The target was the bacterial FdxN element excision controlling factor protein, or possibly one domain of it.

Target sequence: MEKLAEYRRIIQAVLIPYTEIPYSHGDLICKPIFDESRDSYLLMTLGWDRKTRVHGCLVHLDIINGKIWVQRDETEDGVTHELVAAGVPKQDIVLAFHPIDVRSHTGYAIA

Starting minibinder, 74 residues: MKLEDLSPEARKDLEEVKEAFMELAKKYGVKEPNSPRGFAAIFEDILPKLDKFMEKNGIDLVDAVGLLMALLNQ

Co-folded model of the target and the binder:
């Protein structure tokens, strides 16, 4: 689908810049894990902060039924604004980390 | 893929994409084009030039965006 291919490109273009931001502390990286076959797109923070293992999901996006589901977003300003700026209509974005009754007040799609 | 992995020709092609990207940033008044938010605001319009870079040099989108961001942050 033309729309699906467009959304895959937008997701990659929105997420990859985060992998180029240098961390101020520790020996950390931001690793992209993109699976186009299942349309799951993750940014993982991993490495070491002194003797503490750091391993966590910074961002998790899925494409489900032609919409972008934001499953997790721990970025400071939120990736949702970047998705809109890159051309994704708000009705094609689901803030999946909210319960459904909260979603109805966000201006984004409920599902 | 890293900037130092590029041939001189590919590096020159990427510099041309960067120049076009910066002109678009000025046109749109984007203050931090090398941030994720700034890049996202310009992406749709730079994509035709980025696609030509990708096709000519055999570089996929993930690597092309990463290379452009690396160049913007130098």
């Amino acid at each position: 689908m033309e729309k699906l291919a467009e959304y895959r490109r937008i997701i990659q273009a929105v997420l990859i810049p985060y992998t180029e931001i240098p961390y101020s502390h520790g020996d950390l990286i931001c690793k992209p894990i993109f699976d186009e076959s299942r349309d799951s797109y993750l940014l993982m923070t991993l490495g070491w902060d002194r003797k503490t293992r750091v391993h966590g999901c910074l961002v998790h996006l899925d494409i489900i039924n032609g919409k972008i589901w934001v499953q997790r977003d721990e970025t400071e300003d939120g990736v949702t604004h970047e998705l809109v700026a890159a051309g994704v209509p708000k009705q094609d974005i689901v803030l999946a980390f909210h319960p459904i009754d909260v979603r109805s007040h966000t201006g984004y799609a409920i599902a | 893929m890293k900037l130092e992995d590029l041939s001189p020709e590919a590096r020159k092609d990427l510099e041309e994409v960067k120049e076009a990207f910066m002109e678009l940033a000025k046109k749109y008044g984007v203050k931090e084009p090398n941030s994720p938010r700034g890049f996202a605001a310009i992406f749709e319009d730079i994509l035709p030039k980025l696609d030509k870079f990708m096709e000519k040099n055999g570089i996929d989108l993930v690597d092309a965006v990463g290379l452009l961001m690396a160049l913007l942050n130098q």

The site was mostly helical. Target residues Ile10, Ala13, Ile16, Pro17, Tyr18 and Ile21 formed a largely nonpolar strip, bordered by Arg9, Gln12, Glu20, Phe34 and Glu82. The starting binder covered it with helix 2 (Pro36, Arg37, Phe39, Ala40, Phe43, Leu47 and Asp51) and helix 3 (Leu61, Val62, Val65 and Met69).

All structures and binding outcomes here were computational estimates, and none was measured. Each design was built from and compared with the reference, meaning the best design so far, which was initially the starting binder.

## Design 1: L61P + G66P

With L61P + G66P, computed binding went down sharply. In the reference, binder Leu61 lay against target Arg9, while Gly66 only grazed target Ile16 and Glu20. The variant could not be placed reliably. Proline lacks the backbone NH that helical hydrogen bonds need, so helix 3 may have been distorted, though the effects of the two edits could not be separated.

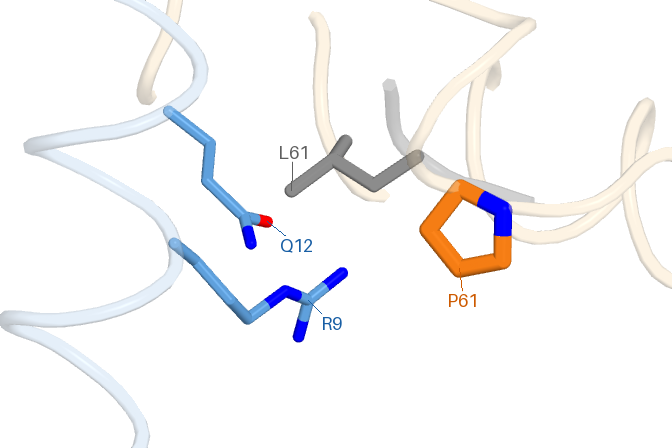
L61P laid onto the earlier design's pose, with the old side chain in gray, the new one in orange, and target Arg9 and Gln12 in blue. In every panel, a dashed line is a polar contact in that particular model; the discussion ignores those that don't recur across predictions.

## Design 2: P36S + R37Y

P36S + R37Y scored far below the reference. On binder helix 2, Pro36 had nestled against target Pro17, Tyr18 and Ile21, and Arg37 had reached target His81 and Glu82. No dependable binding mode emerged. A polar serine at a nonpolar patch, a bulky tyrosine beside it, or both could have been responsible.

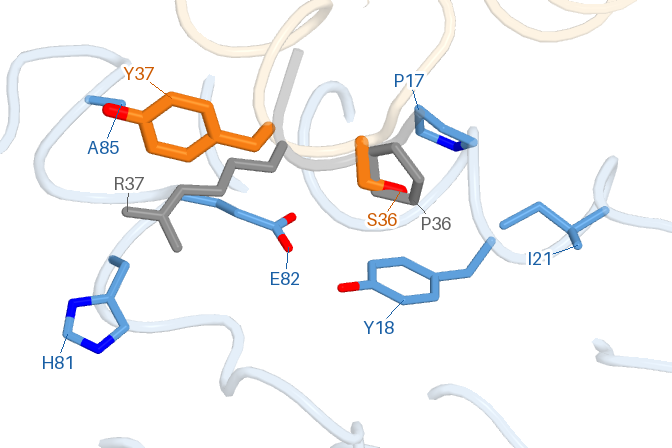
P36S + R37Y with target Pro17, Tyr18, Ile21, His81 and Glu82.

## Design 3: P36V

P36V ranked far lower than the reference. Valine kept binder position 36 nonpolar, yet the binder's placement became uncertain. This suggested that the patch at target Pro17, Tyr18 and Ile21 called for more than hydrophobicity, perhaps proline's compact ring or its restrained backbone.

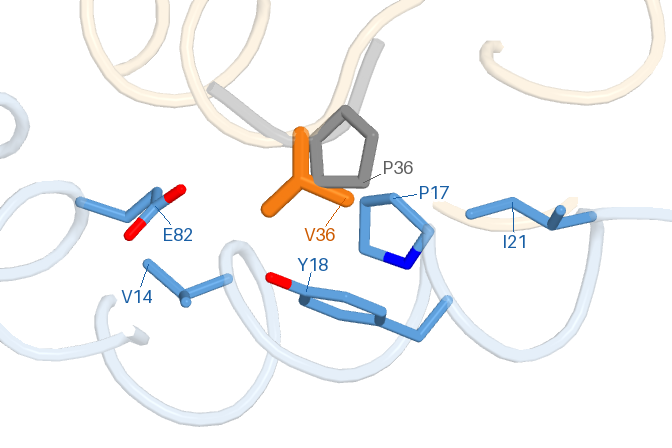
P36V beside target Pro17, Tyr18 and Ile21.

## Design 4: M69R

M69R was predicted to weaken binding greatly. Met69, on binder helix 3, had rested against target Pro17 and Glu20. Arginine could in principle pair with that glutamate, but the complex was too uncertain to show any such bridge. Nonpolar cover for target Pro17 probably mattered more than a complementary charge.

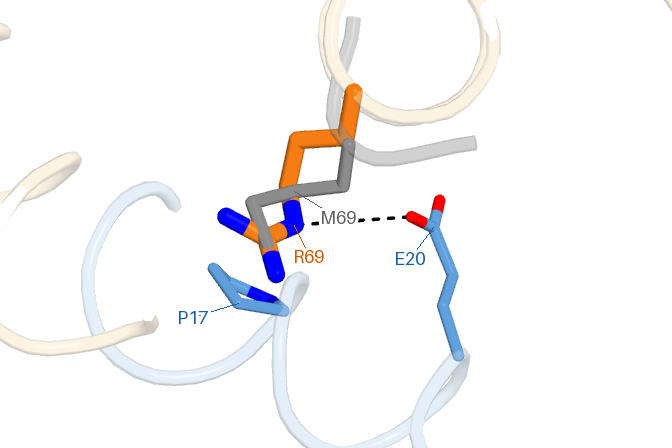
M69R near target Pro17 and Glu20.

## Design 5: R37P

R37P outperformed the reference in silico and was carried forward. Binder Arg37 had contacted target His81 and Glu82, whereas Pro37 met only Glu82, so added contact did not explain the gain. Proline is often well accommodated in a helix's first turn, and here it may have steadied the beginning of helix 2.

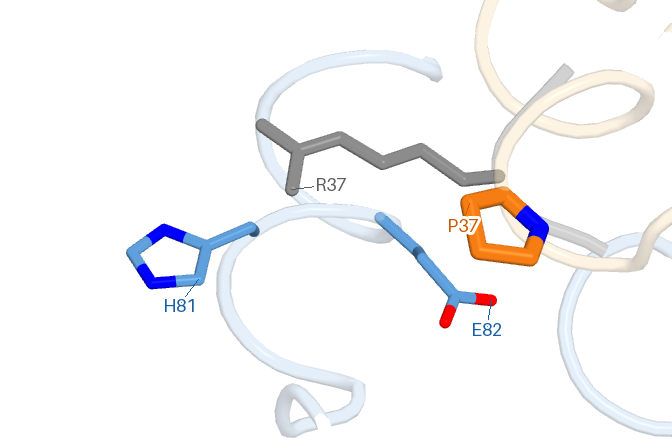
R37P with target His81 and Glu82.

## Design 6: F39W + V65K

Adding F39W + V65K to the new reference sent computed binding steeply down. Binder Phe39 had leaned on target Pro17 from helix 2, and Val65 had sat over target Ala13, Ile16 and Pro17 from helix 3. The variant had no trustworthy placement. Burying a lysine there would likely be costly, and tryptophan may have been too large, but neither edit was isolated.

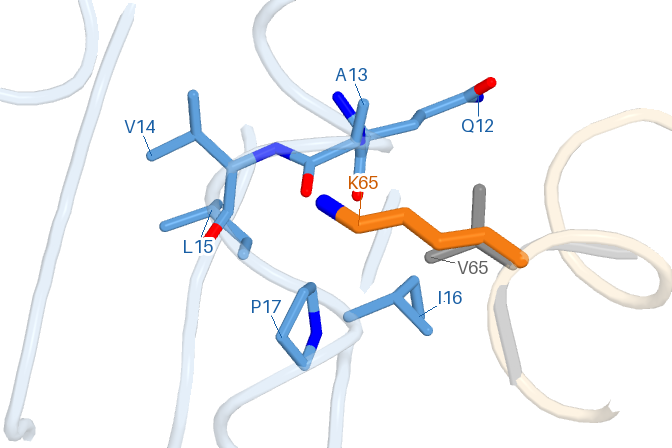
V65K laid onto the earlier design's pose, near target Ala13, Ile16 and Pro17.

## Design 7: V65A

V65A underperformed the reference in silico by a wide margin. Binder Ala65 still reached target Ile16 but no longer Ala13 or Pro17. Helix 2 suffered too: Ala40 lost target Glu82, Phe43 lost target Ile10, and Asp51 lost its salt bridge to target Arg9. Valine's methyl groups appeared to fill a central space that helped seat both helices.

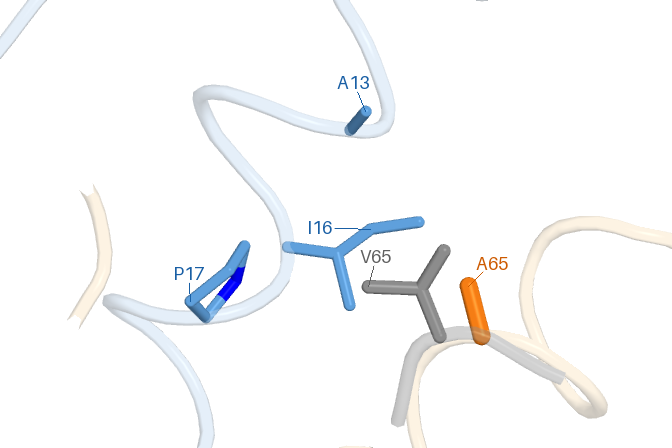
V65A facing target Ala13, Ile16 and Pro17.

## Design 8: Y28K

Y28K ranked higher and joined R37P in the reference. Position 28 lay on binder helix 1, where neither tyrosine nor lysine made a lasting contact with the target. The contacts therefore offered no explanation, although an indirect effect on the binder's fold or surface charge was possible.

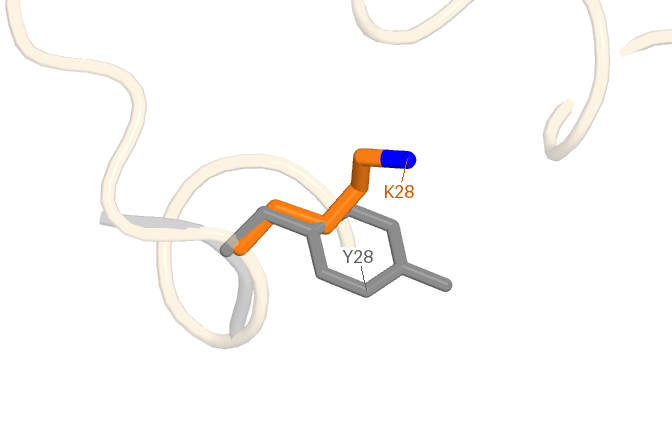
Y28K, with no target residue close enough to be drawn.

## Design 9: P36I

P36I scored far below the updated reference. The fit of binder Pro36 against target Pro17, Tyr18 and Ile21 gave way to a poorly defined complex. Like valine, isoleucine branches close to the backbone, and its nonpolar bulk apparently could not stand in for the ring.

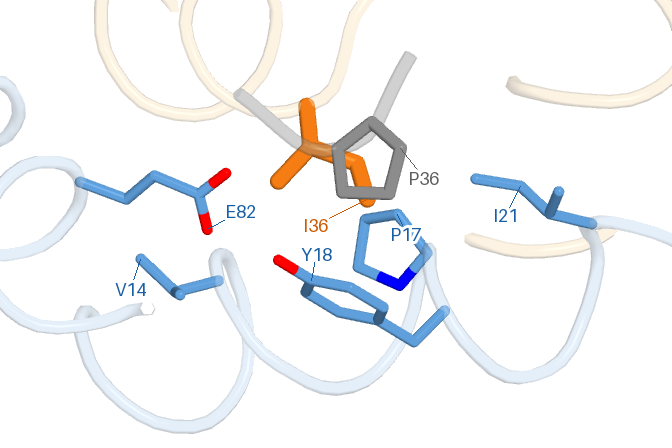
P36I next to target Pro17, Tyr18 and Ile21.

## Design 10: P36H

Computed binding fell a long way with P36H. Binder His36 kept target Pro17 and Tyr18 but exchanged Ile21 for Glu82. Binder Pro37 moved from target Glu82 to His81, and binder Phe43 and Glu44 picked up target Arg9 and Glu6, respectively. On helix 3, Val62 lost target Gln12 and Val65 lost target Ala13. The larger, polar ring seemed to shift the whole binder into a poorer fit.

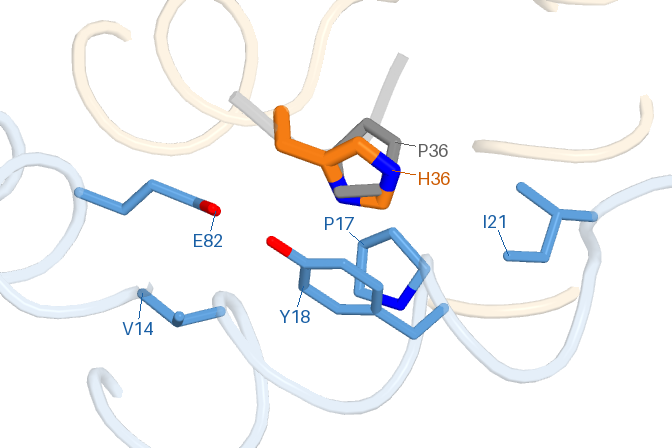
P36H among target Pro17, Tyr18, Ile21 and Glu82.

## Design 11: L47Y

L47Y ranked lower than the reference. On binder helix 2, Leu47 had only brushed target Arg9 in this reference, and tyrosine pressed against it more fully. Binder Phe43 switched from target Ile10 to Arg9, while binder Glu44 gained a salt bridge to Arg9 and contact with Ile10. However, binder Asp51 lost its own bridge to that arginine, and Val62 lost target Gln12. The rearrangement seemingly cost more than it returned.

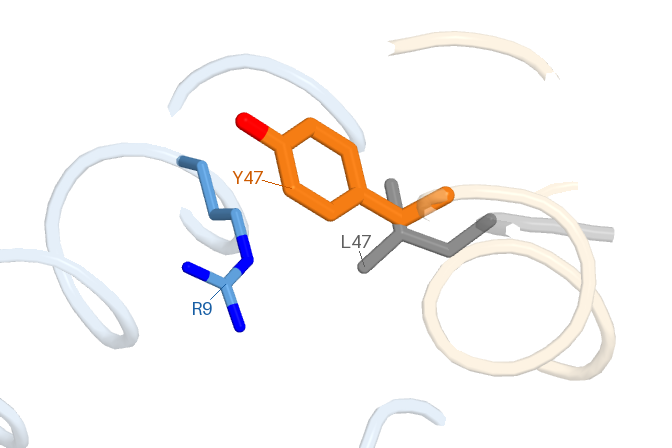
L47Y beside target Arg9.

## Design 12: P36S

P36S, this time alone, was predicted to weaken binding severely. Without binder Pro36 against target Pro17, Tyr18 and Ile21, no reliable arrangement was found. Serine was thus enough for a large loss in this reference, although that left the effect of R37Y in design 2 unknown.

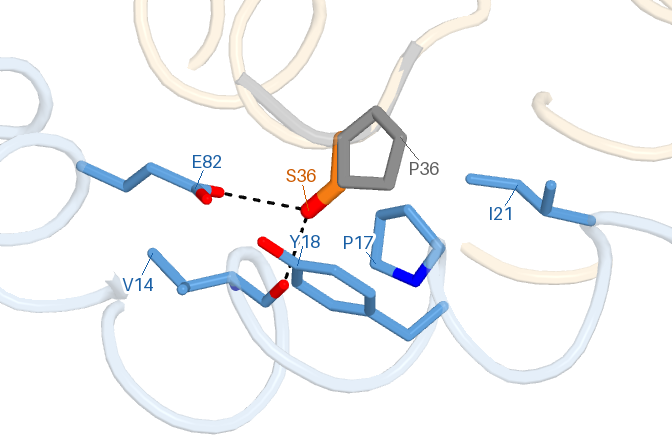
P36S with target Pro17, Tyr18 and Ile21.

## Design 13: F39Q

F39Q heavily underperformed the reference in silico. Binder Phe39 had lain against target Pro17, which Gln39 scarcely reached. A new contact between binder Phe43 and target Ala86 did not compensate. Aromatic faces pair well with proline rings, and a flexible polar amide was probably a poor substitute.

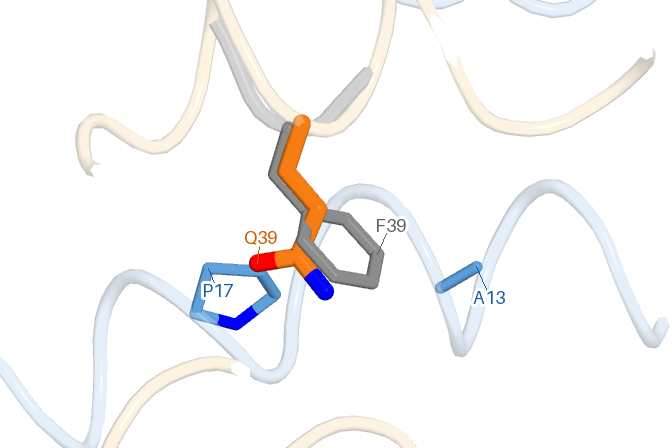
F39Q near target Ala13 and Pro17.

## Design 14: V65F

With V65F, the design ranked far below the reference. Binder Val65 had fitted against target Ala13, Ile16 and Pro17, but the phenylalanine variant could not be positioned with any certainty. Taken with V65A, this implied a narrow size window, with alanine leaving a gap and phenylalanine crowding the site.

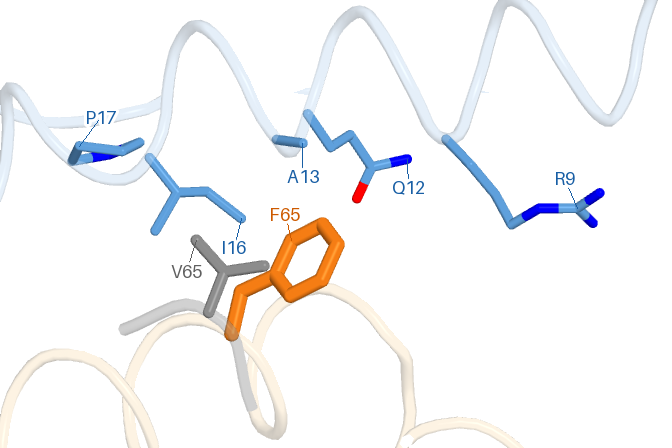
V65F opposite target Gln12, Ala13, Ile16 and Pro17.

## Design 15: A40Y

A40Y brought a large drop in computed binding. Ala40, on binder helix 2, had sat directly against target Glu82, and the variant's binding mode was unresolved. A spot where a lone methyl group already reached the target probably had little room for a tyrosine ring.

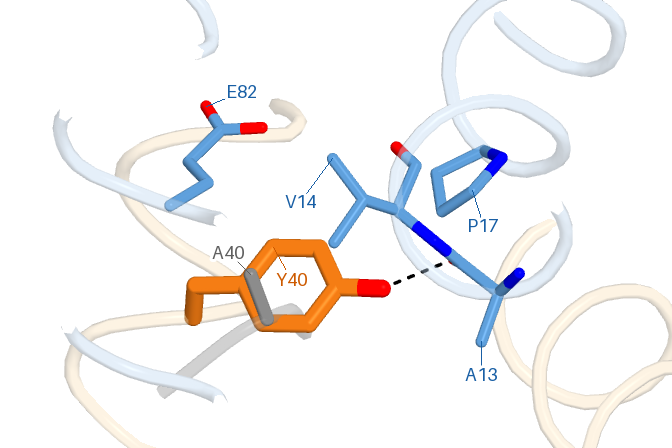
A40Y with target Ala13, Val14, Pro17 and Glu82.

## Design 16: F39Y

F39Y scored far below the reference. Binder Tyr39 retained the contact with target Pro17 and added Ala13, so the contacts did not account for the loss. One possibility, consistent with F39Q, was that a polar group was unwelcome in these nonpolar surroundings.

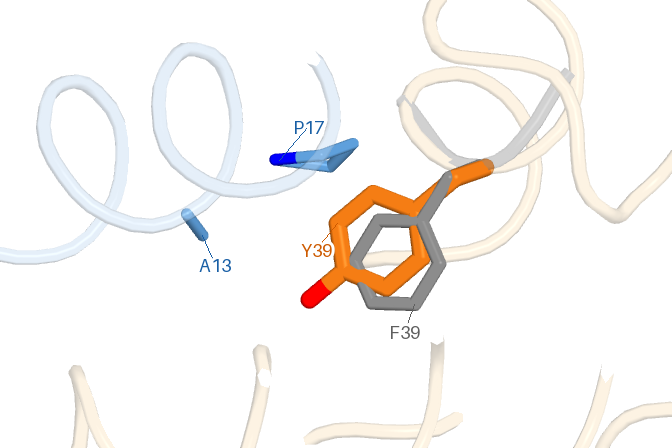
F39Y beside target Ala13 and Pro17.

## Design 17: A40D

A40D was predicted to weaken binding greatly. The contact between binder Ala40 and target Glu82 was replaced by no credible arrangement. Aspartate would put a negative charge beside that glutamate, making repulsion plausible, while added size could explain both this result and A40Y.

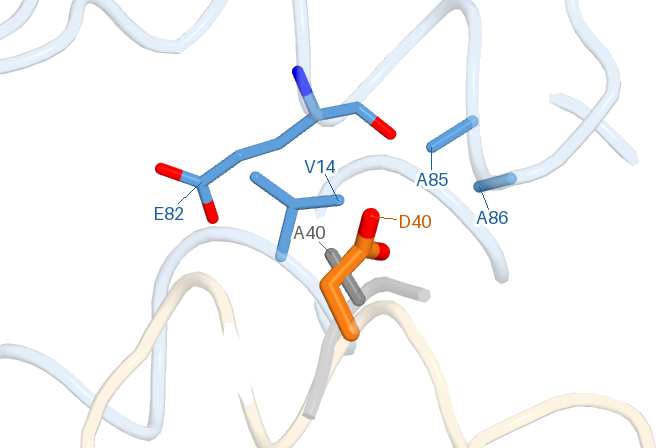
A40D near target Val14, Glu82, Ala85 and Ala86.

## Design 18: V62T

V62T left computed binding about level, and the reference kept valine. On binder helix 3, Val62 had contacted target Gln12, Ile16 and Phe34. The similarly shaped threonine hydrogen-bonded to Gln12 and kept Ile16 but lost Phe34, while binder Leu61 gained contact with target Gln12. The polar gain may have roughly balanced the nonpolar loss.

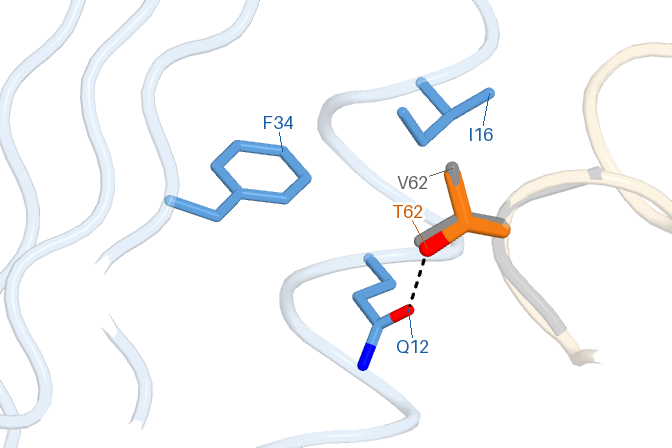
V62T with target Gln12, Ile16 and Phe34.

## Design 19: E44K + M69F

Computed binding went up with E44K + M69F, and both edits were kept. Binder position 44 stayed peripheral on helix 2, with glutamate skimming target Ala86 and Gly87, and lysine skimming target Glu6 and Ala86. Binder Phe69 preserved methionine's contacts with target Pro17 and Glu20 and extended to Ile21. Binder Phe43 also gained target Arg9, and Leu61 gained target Gln12. Broader nonpolar cover or a better charge match near target Glu6 could have helped, but neither edit was tested alone.

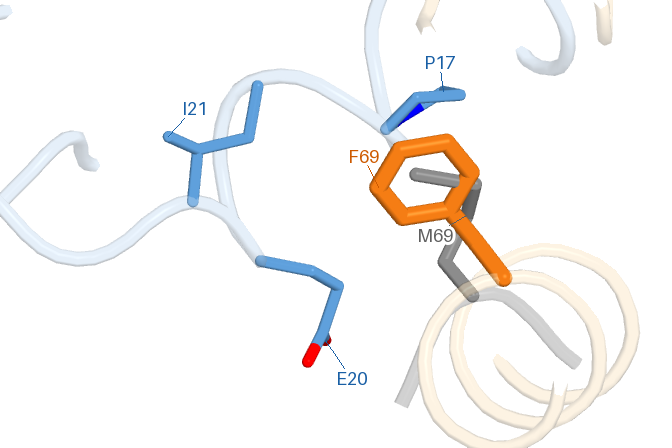
M69F alongside target Pro17, Glu20 and Ile21.

## The resulting binder

Design 19 was the best overall, carrying Y28K + R37P + E44K + M69F. It ranked far higher than the starting binder, and its interface was predicted with confidence.

Final sequence: MKLEDLSPEARKDLEEVKEAFMELAKKKGVKEPNSPPGFAAIFKDILPKLDKFMEKNGIDLVDAVGLLFALLNQ

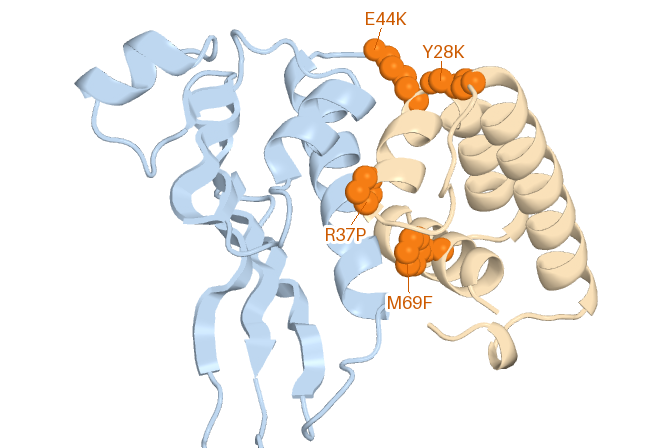
The whole final complex, with the target in pale blue, the binder in pale orange, and side chains that differ from the start as orange spheres.

## What the target wanted

The predictions favored a closely fitted nonpolar surface around target Ala13, Ile16, Pro17, Tyr18 and Ile21. On the binder, that meant proline at 36, phenylalanine at 39 and valine at 65, with a small alanine at 40 against target Glu82. Every replacement tried at these positions ranked far lower. Position 69 suited a sizeable nonpolar side chain, either methionine or the phenylalanine that ranked higher together with Lys44.

Around that core, the favored binder had Phe43, Leu47 and Leu61 gathered at target Arg9, with Asp51 supplying a salt bridge, although Phe43 and Asp51 were never edited. Binder position 62 accepted valine or threonine. Proline was preferred to arginine at 37, and lysine to tyrosine at 28, probably for indirect reasons.

The predictions argued against replacing binder Pro36, adding polarity at 39, putting bulk or negative charge at 40, shrinking or enlarging Val65, and placing tyrosine at 47 or arginine at 69. They also disfavored the pair of prolines in helix 3.